# A minibinder series against a LysR-family regulator

The starting design was a 90-residue minibinder that lay with its first and third helices against a LysR-family DNA-binding transcriptional regulator from Eubacteriales. Every structure and binding effect described here was predicted by computation rather than measured.

Target sequence: MDIKTLKYFLQICKDGSFSKASKNLYISQQGLSKAIGNLEKELNVPLFNRNSSGNELTKYGQYLQNKAISIVYQFDILDKGIKSMINENKVHLKIGVSFGVLNALSLDIINEFKILYPDIVLNIKEYTDFKCEEAVLNNKVDLGFAISHFDESLFNSRFVKSENLYAIVNKNHHLCNLKEMKFEDLKDEKIIINSNKSKLRHNFLIKCLENKFDPNIYIESDEMILIHDLSKRDEGIGISIDFAHTPTCKIRYIPFKDSTFTWDINMITKKNKIIASNLQAFIDYILEKTKTI

Starting binder sequence: GPEGSRRIVRELIEAAEKMYYYAYYGAELYGLTAEEGLRLAEEAVDKFERQVQDYIRDENPSPEEREDALILAERLRKFFEKVKADVRAQ

Structure prediction before any mutation:
């Protein structure tokens, strides 16, 4: 049993068929089938059910899949580590992030990854929401942290974290004492919000449309700090996340009654992209660190 | 009934998302010219308007449900006209 055969086995699991896997591996289907057959003979168990279309795992196949992912990953790390020492090259991952995401995810998560994976260099660049999506499609980044929703024909997405959206209201504003904000409460108010470069604005406008009014967008800014400061000065009602997570005596963060008005962070990759082991390690790490909020 | 009304809201949301993406991000996401994006954005609005007419014809909604659906279609069209003007002012 060798790493090459485990990689073949995992490719079949990923692609769902021997035919598709052999095409992606650039080998003949007969060659792939022979390699798997030899593996099954060596292990003295079947890994795939013979009475199916050839892509159903036995209980032994499920066990092998779960263990082989880690083994292949560690082998790739060893191989790249040795090559990096010889060539003095490190593995680079290019990561795009929408504005606000680093504040929401804590930099400690990123710093811990660098300690756990010292041979992986993270190159992180911030984008506006749709420029982050464009960067993924144009291979400027390997992965994007972007804001829902996505065209599923263009992207695979993996949910990371949800943030509440708030109406940010000065203490002296007549709406300051509301426990919850309804969208109709905003119909006659001056709104401070992101530009059309952000999904936050798009999602807000859809909610206003659903509630049958046109909001008065009084000031636009792509700087969340400025939206917060203008709200603090009572220039209007800000619509944003609570990026500071710190209460002040001058403003209130009033949640919306509609609990579906959220700011959802996802990891996105280009549809049908084959995920290299170092990128998969990063993805798995993020999902583990954020699965409990 | 309430199932038909909820479906109309979901279809509105889908149409508004497609309209907004094609109009503002057609070039970045789909490789479209501005006018191609606007045409596809309008097609999304046209589709929702047909879905509202089909709902009224085929599901016999109450007078209130009928009026609400027509208001949503009218507001989506108005929203598209604002977006179109914004894109062309560019």
């Amino acid at each position: 049993m060798d790493i090459k055969t485990l990689k073949y086995f995992l490719q079949i699991c990923k692609d769902g068929s021997f035919s598709k896997a052999s095409k992606n591996l650039y080998i003949s289907q007969q060659g792939l089938s022979k390699a798997i057959g030899n593996l099954e003979k060596e292990l003295n168990v079947p890994l795939f059910n013979r009475n199916s279309s050839g892509n159903e795992l036995t209980k032994y196949g499920q066990y092998l899949q779960n263990k082989a992912i880690s083994i292949v990953y560690q082998f790739d790390i060893l191989d790249k580590g040795i090559k990096s020492m010889i060539n003095e090259n490190k593995v680079h991952l290019k990561i795009g992030v929408s504005f606000g995401v680093l504040n929401a995810l804590s930099l400690d998560i990123i710093n811990e990854f660098k300690i756990l994976y010292p041979d992986i260099v993270l190159n992180i660049k911030e984008y506006t929401d749709f420029k982050c999506e464009e960067a993924v499609l144009n291979n400027k980044v390997d992965l994007g942290f972007a804001i829902s929703h996505f065209d599923e024909s263009l992207f695979n997405s993996r949910f990371v974290k949800s943030e509440n959206l708030y109406a940010i209201v000065n203490k002296n504003h007549h709406l300051c004492n509301l426990k919850e904000m309804k969208f109709e409460d905003l119909k006659d108010e001056k709104i401070i919000i992101n530009s059309n470069k952000s999904k936050l604005r798009h999602n807000f406008l859809i909610k206003c449309l659903e509630n049958k009014f046109d909001p008065n967008i009084y000031i636009e800014s792509d700087e969340m700090i400025l939206i917060h400061d203008l709200s603090k000065r009572d220039e209007g009602i800000g619509i944003s996340i609570d990026f500071a997570h710190t209460p002040t005596c001058k403003i209130r963060y009033i949640p919306f009654k509609d609990s579906t008005f959220t700011w959802d962070i996802n990891m996105i990759t280009k549809k049908n992209k084959i995920i290299a082991s170092n990128l998969q390690a990063f993805i798995d790490y993020i999902l583990e660190k954020t699965k409990t909020i | 009934g309430p199932e038909g009304s909820r479906r109309i809201v979901r279809e509105l949301i889908e149409a508004a998302e497609k309209m907004y993406y094609y109009a503002y991000y057609g070039a970045e996401l789909y490789g479209l010219t501005a006018e191609e994006g606007l045409r596809l954005a309008e097609e999304a609005v046209d589709k929702f308007e047909r879905q509202v007419q089909d709902y009224i014809r085929d599901e016999n909604p109450s007078p209130e449900e009928r009026e609400d659906a027509l208001i949503l279609a009218e507001r989506l069209r108005k929203f598209f006209e604002k977006v179109k003007a914004d894109v062309r002012a560019q």

Along helix 1, binder Val9, Leu12, Ile13, Ala16 and Tyr20 followed the target helix bearing His202, Ile206, Leu209 and Glu210. Binder Tyr21 and Tyr25 rested on target Phe130, while binder Glu28 and Tyr30 reached target Lys131 and Asp151, respectively. Helix 3 covered target Leu205 and Leu209 and formed salt bridges with Lys212 and Asp214 in the target's adjoining loop.

Each mutant was built on and compared with the template, meaning the best design up to that point.

## L29F and K82R

Binder Leu29 grazed the target around Phe130, Leu137 and Leu154, and binder Lys82 paired with target Asp214. Checked in silico, L29F with K82R looked like a wash, and neither was kept.

The new phenylalanine settled against target Glu133, Glu134, Leu137 and Leu154, and the arginine preserved the salt bridge. Binder Tyr21 gained a hydrogen bond to target Glu133, but binder Glu28 lost its bridge to target Lys131, and binder Tyr24 and Asp86 let go of target Asn196. Gains and losses may have cancelled.

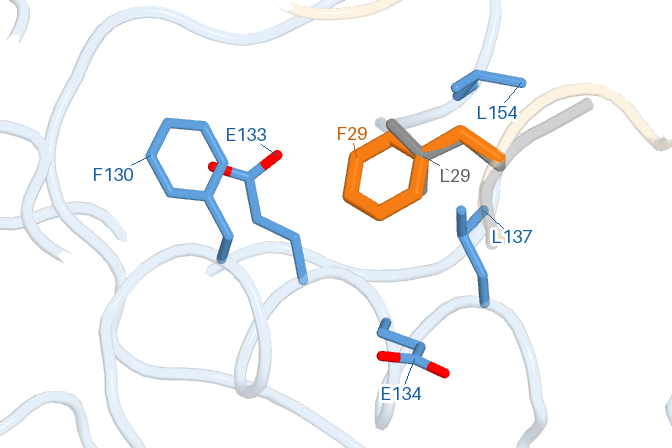
L29F with the old binder laid onto the new pose, showing the old side chain in gray, the new in orange, and target Phe130, Glu133, Glu134, Leu137 and Leu154 in blue. Only one of the repeated predictions is pictured each time, with dashes for its possible hydrogen bonds; some don't hold up in repeat predictions, and the text doesn't count them.

## D68L

Binder Asp68, in helix 3, lay against target Lys212 and formed a salt bridge with it. Given D68L, predicted binding dropped, and the template stood.

Leucine still touched the lysine but could not pair with its positive charge, which was the likely cost.

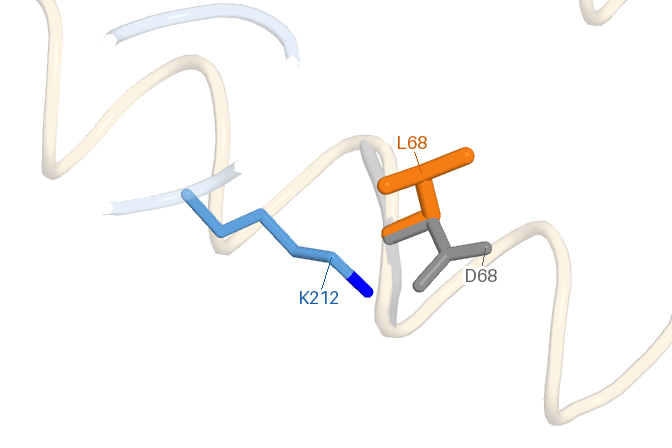
D68L beside target Lys212, with the old binder laid onto the new pose.

## V9I

Binder Val9, early in helix 1, rested on target Glu210. For this binder, V9I was predicted to be binding-neutral and was set aside.

Isoleucine met the same glutamate, and its extra carbon apparently added little against this charged partner.

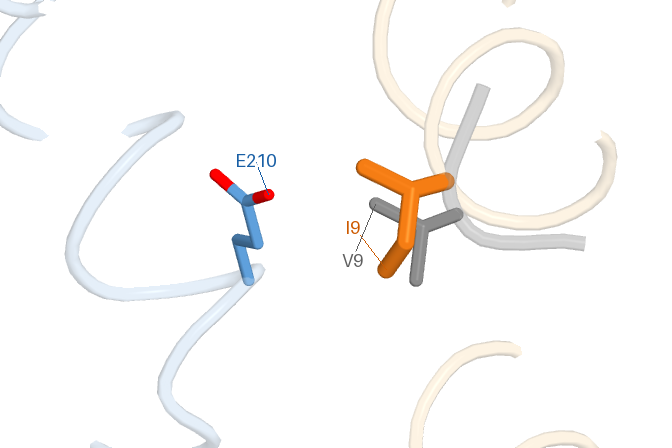
V9I beside target Glu210.

## V9N and I13V

Binder Val9 and Ile13, a helical turn apart, touched target Glu210 and Ile206, respectively. With V9N and I13V, the complex was expected to be more stable, and this mutant became the template.

The asparagine only brushed target Glu210, whereas binder Val13 contacted both that residue and target Ile206. Binder Leu12 also reached the glutamate. A shorter side chain at position 13 may have let the helices fit more closely, although this mutant could not separate the two substitutions.

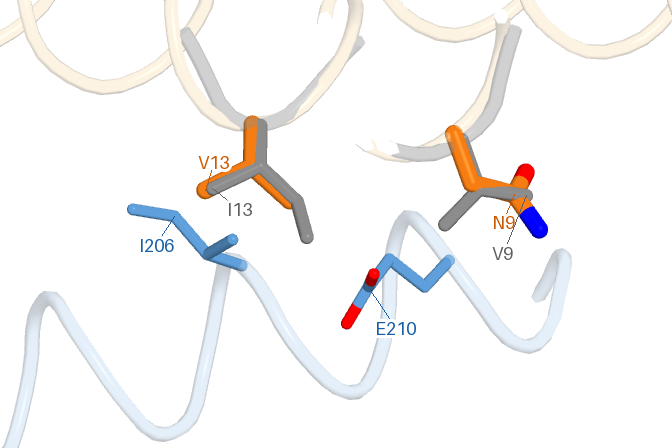
I13V and V9N with target Ile206 and Glu210.

## L12Y and D86T

Binder Leu12 sat against target Leu209 and Glu210, and binder Asp86, late in helix 3, hydrogen-bonded to target Asn196. When L12Y and D86T were examined together, computed binding was greatly diminished, and both were discarded.

The tyrosine retained only target Leu209, and the threonine made no lasting contact. A ring too bulky for the space between helices, the missing hydrogen bond, or both could have been responsible.

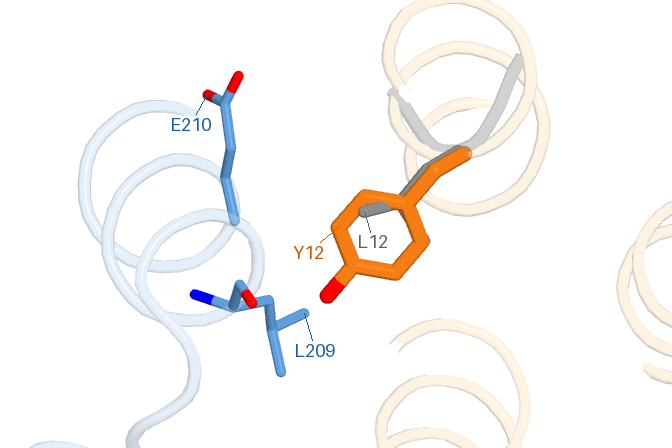
L12Y with target Leu209 and Glu210.

## Y30W

Binder Tyr30, at the end of helix 1, hydrogen-bonded to target Asp151 and leaned on both it and target Leu154. Y30W was tried, and modelled binding fell sharply, leaving the template unchanged.

Tryptophan kept the leucine contact but lost the aspartate. Its larger ring system probably could not place a hydrogen-bond donor where the tyrosine hydroxyl had been.

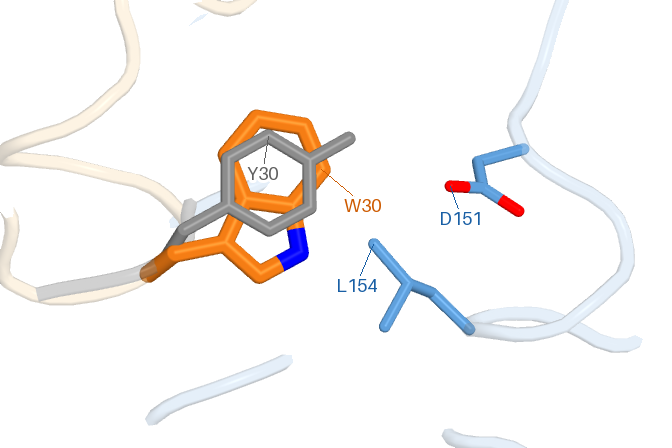
Y30W with target Asp151 and Leu154, the old binder laid onto the new pose.

## Y30H

Y30H put a smaller, polar ring in place of the same tyrosine, beside target Asp151 and Leu154. In silico it looked like a downgrade and was not retained.

Histidine likewise touched the leucine and missed the aspartate. Binder Tyr20 gained contact with target Leu205, but binder Tyr21 lost its hydrogen bond to the backbone of target His149, and binder Glu28 left target Glu134. Histidine can donate a hydrogen bond, so reach and geometry again seemed to be the problem.

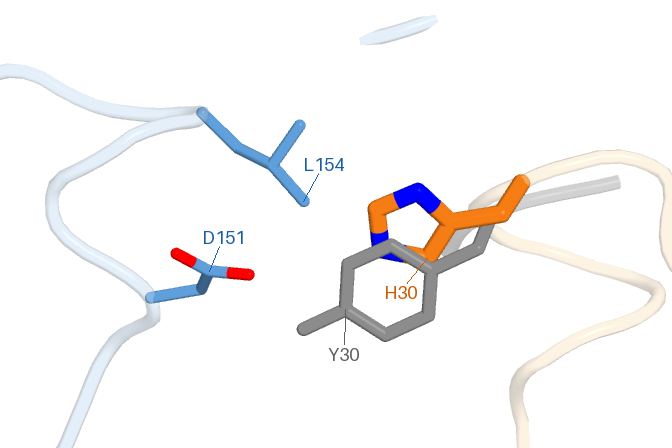
Y30H with target Asp151 and Leu154.

## E28K and D86S

Binder Glu28 formed a salt bridge with target Lys131 and touched target Glu134, while binder Asp86 hydrogen-bonded to target Asn196. Given E28K and D86S, predicted binding declined, so the template stayed.

The new lysine still met target Glu134 but brought a like charge close to target Lys131, and the serine found no stable partner. New contacts from binder Tyr21, Leu29 and Leu72 to target glutamates evidently did not compensate. Charge repulsion and the lost hydrogen bond were both plausible causes.

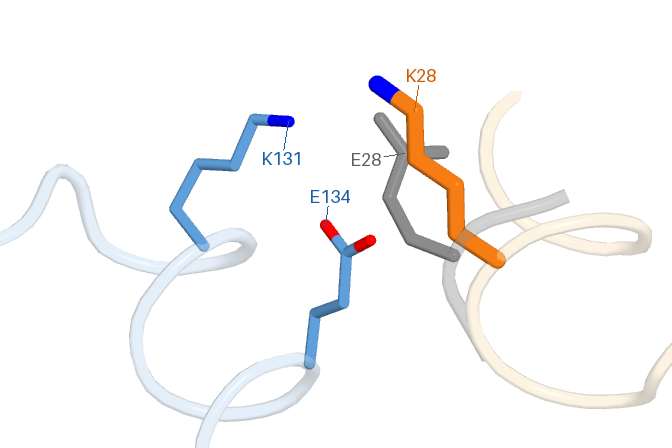
E28K with target Lys131 and Glu134.

## L12Y and Y30V

Binder Leu12 contacted target Leu209 and Glu210, and binder Tyr30 held target Asp151 and Leu154. Together, L12Y and Y30V were predicted to hinder binding severely, and neither was carried forward.

The mutant could not be placed reliably on the target, so its contacts were unknown. Valine lacks the tyrosine hydroxyl, and L12Y had appeared in another unfavorable pair, suggesting that both ends of the helix 1 interface may have suffered.

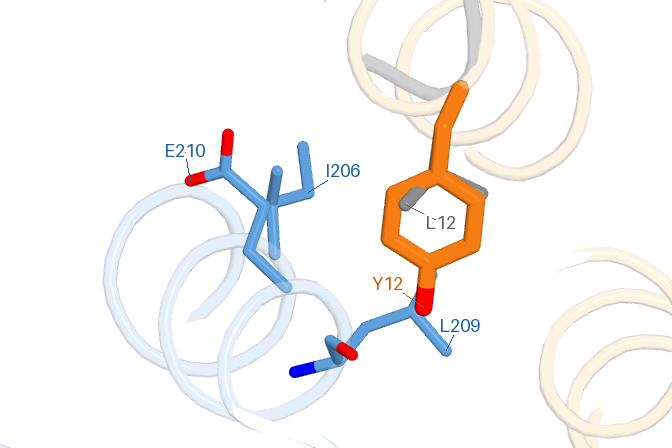
L12Y with target Ile206, Leu209 and Glu210, the mutant laid onto the earlier design's pose.

## D68L on the V9N and I13V template

In this template, binder Asp68 still formed its salt bridge with target Lys212. With D68L added, the complex was expected to be less stable, and the aspartate was retained.

As before, leucine offered the lysine only nonpolar contact. The same result in two backgrounds strengthened the inference that the charge pair mattered.

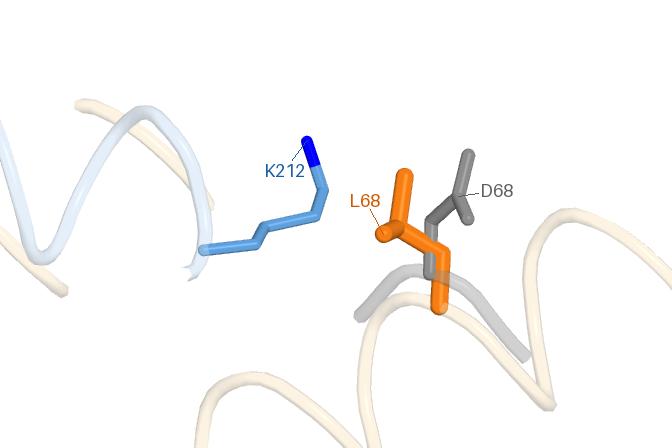
D68L next to target Lys212.

## L29W and R75N

Binder Leu29 lightly touched the target patch around Phe130 and Leu154. Binder Arg75, in helix 3, lay along target Lys212 and hydrogen-bonded to its backbone. L29W and R75N were examined as a pair; computed binding was much diminished, and the template stood.

No dependable bound arrangement emerged, so contacts could not explain the loss. Tryptophan may have been too large where phenylalanine had been tolerated, or asparagine too short and polar to replace the arginine's packing.

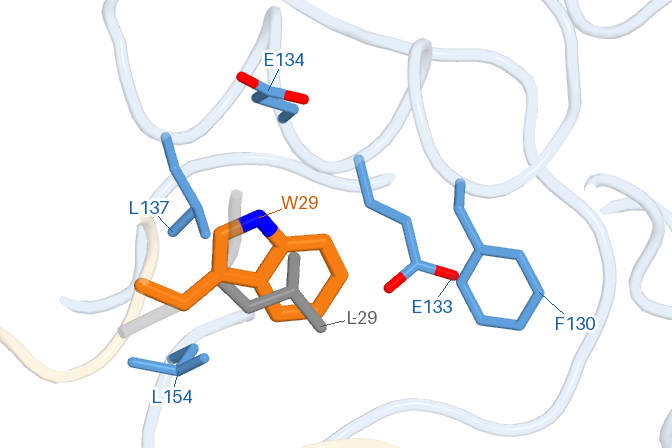
L29W with target Phe130, Glu133, Glu134, Leu137 and Leu154.

## Y25G

Binder Tyr25, in helix 1, pressed on target Phe130 and hydrogen-bonded to the backbone of target Asn196. Y25G was tried, and modelled binding rose substantially, making this mutant the template.

Glycine scarcely reached the phenylalanine, but binder Tyr20 now met target Leu205 and Ile206, and binder Tyr24 met target His202. Glycine usually destabilizes a helix, and here it also gave up a hydrogen bond. The bulky tyrosine may nevertheless have held its neighbors away from the target, costing more than its own contacts were worth.

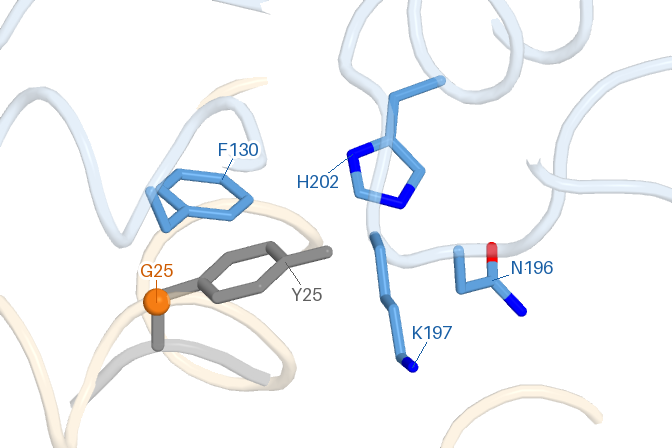
Y25G with target Phe130, Asn196, Lys197 and His202.

## R75K

Binder Arg75 now rested on target Lys212 and Phe213 and formed a salt bridge with target Asp214. Checked in silico, R75K looked about even and was not adopted.

The new lysine merely skimmed target Leu209 and Lys212, without the bridge, while binder Leu76 gained contact with target Leu209. Either the bridge contributed little or the new packing offset its loss.

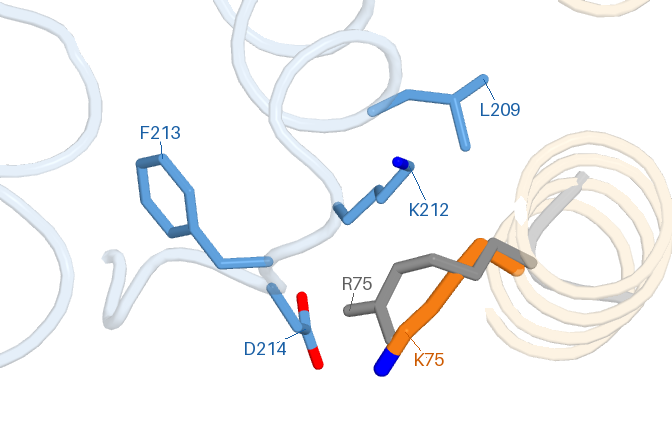
R75K with target Leu209, Lys212, Phe213 and Asp214.

## N9V

In this template, binder Asn9 both touched and hydrogen-bonded to target Glu210. Given N9V, which restored the starting residue, predicted binding stayed level, and the asparagine remained.

Valine contacted the glutamate without a hydrogen bond. Binder Tyr24 and Leu76 gained packing against target Phe130 and Leu209, while binder Glu28 and Leu29 lost theirs against target Lys131 and Phe130. The result hinted that I13V had supplied the gain seen when it was paired with V9N, though the background had since changed.

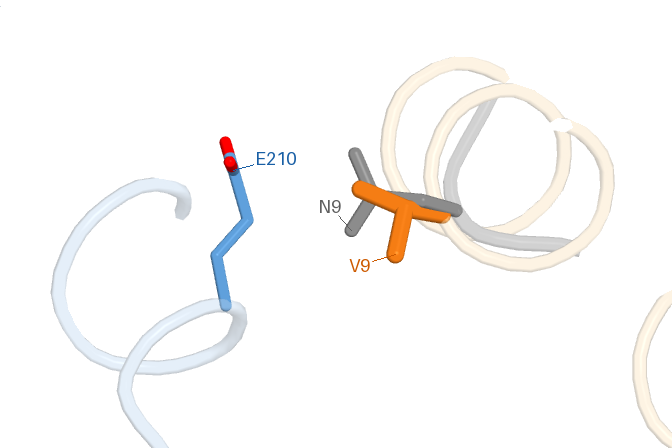
N9V beside target Glu210.

## R75L

R75L removed the charge of binder Arg75, which lay against target Lys212 and Phe213 and paired with target Asp214. For this binder, the substitution was computed to be neutral for binding and was left out.

Leucine nestled against target Leu209, Lys212 and Phe213, and binder Leu76 again reached target Leu209. Nonpolar packing apparently served as well as the salt bridge here.

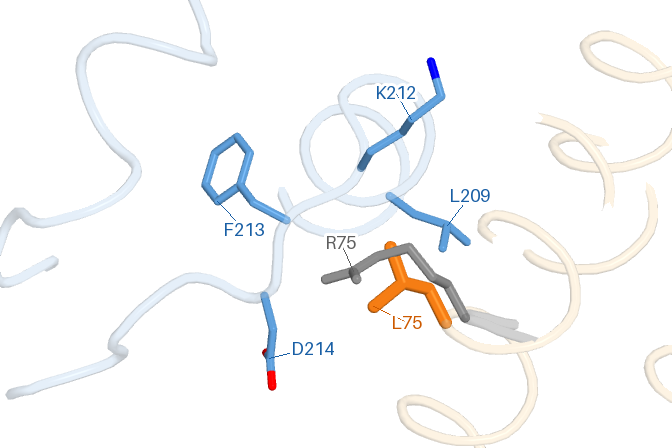
R75L with target Leu209, Lys212, Phe213 and Asp214.

## L72N

Binder Leu72, in helix 3, leaned on target Lys212. With L72N, the complex was expected to be about as stable as before, and the template was kept.

The asparagine hydrogen-bonded to that lysine, and binder Arg75 gained a hydrogen bond to the backbone of target Phe213. Binder Leu12 and Phe79 lost contact with target Glu210 and Asp214, respectively, suggesting an even trade of packing for polar interactions.

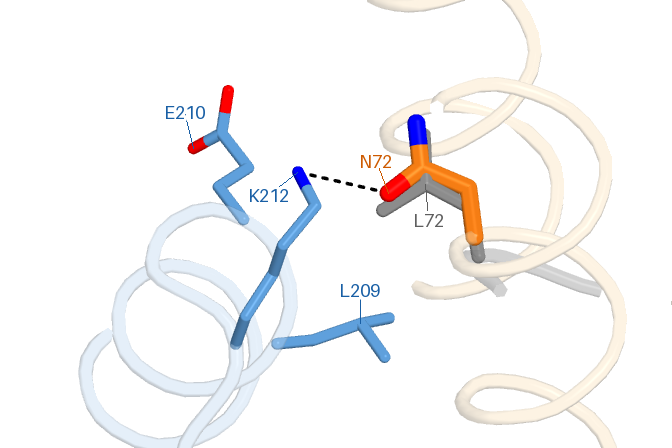
L72N with target Leu209, Glu210 and Lys212.

## The best design and what the target favored

The best design carried V9N, I13V and Y25G. It was predicted to bind far better than the starting design, and its interface was modelled with confidence.

Final binder sequence: GPEGSRRINRELVEAAEKMYYYAYGGAELYGLTAEEGLRLAEEAVDKFERQVQDYIRDENPSPEEREDALILAERLRKFFEKVKADVRAQ

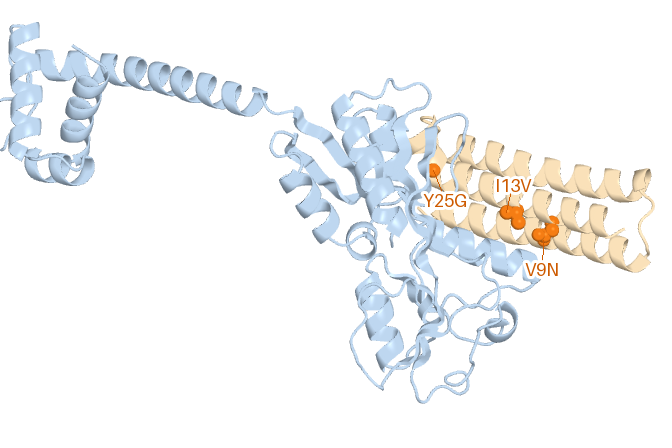
The whole final complex, with the target in pale blue, the binder in pale orange and the side chains that differ from the start as orange spheres.

The predictions most clearly favored a tyrosine at binder position 30, hydrogen-bonded to target Asp151, and an aspartate at position 68, paired with target Lys212. They also supported keeping binder Glu28 opposite target Lys131 and binder Asp86 opposite target Asn196, although that evidence came only from double mutants.

Against the target helix from His202 to Glu210, the favored design used compact aliphatic side chains at binder positions 12, 13 and 16, alongside the rings of binder Tyr20, Tyr24 and Phe79. Glycine was strongly preferred to tyrosine at binder position 25, apparently because it let neighboring rings settle. Binder positions 9 and 72 accepted polar or nonpolar residues, and position 75 accepted arginine, lysine or leucine.

The predictions argued against tryptophan or histidine at binder position 30 and leucine at 68. With less certainty, because each was tested only in a pair, they also disfavored tyrosine at 12, lysine at 28, tryptophan at 29, valine at 30, asparagine at 75, and serine or threonine at 86.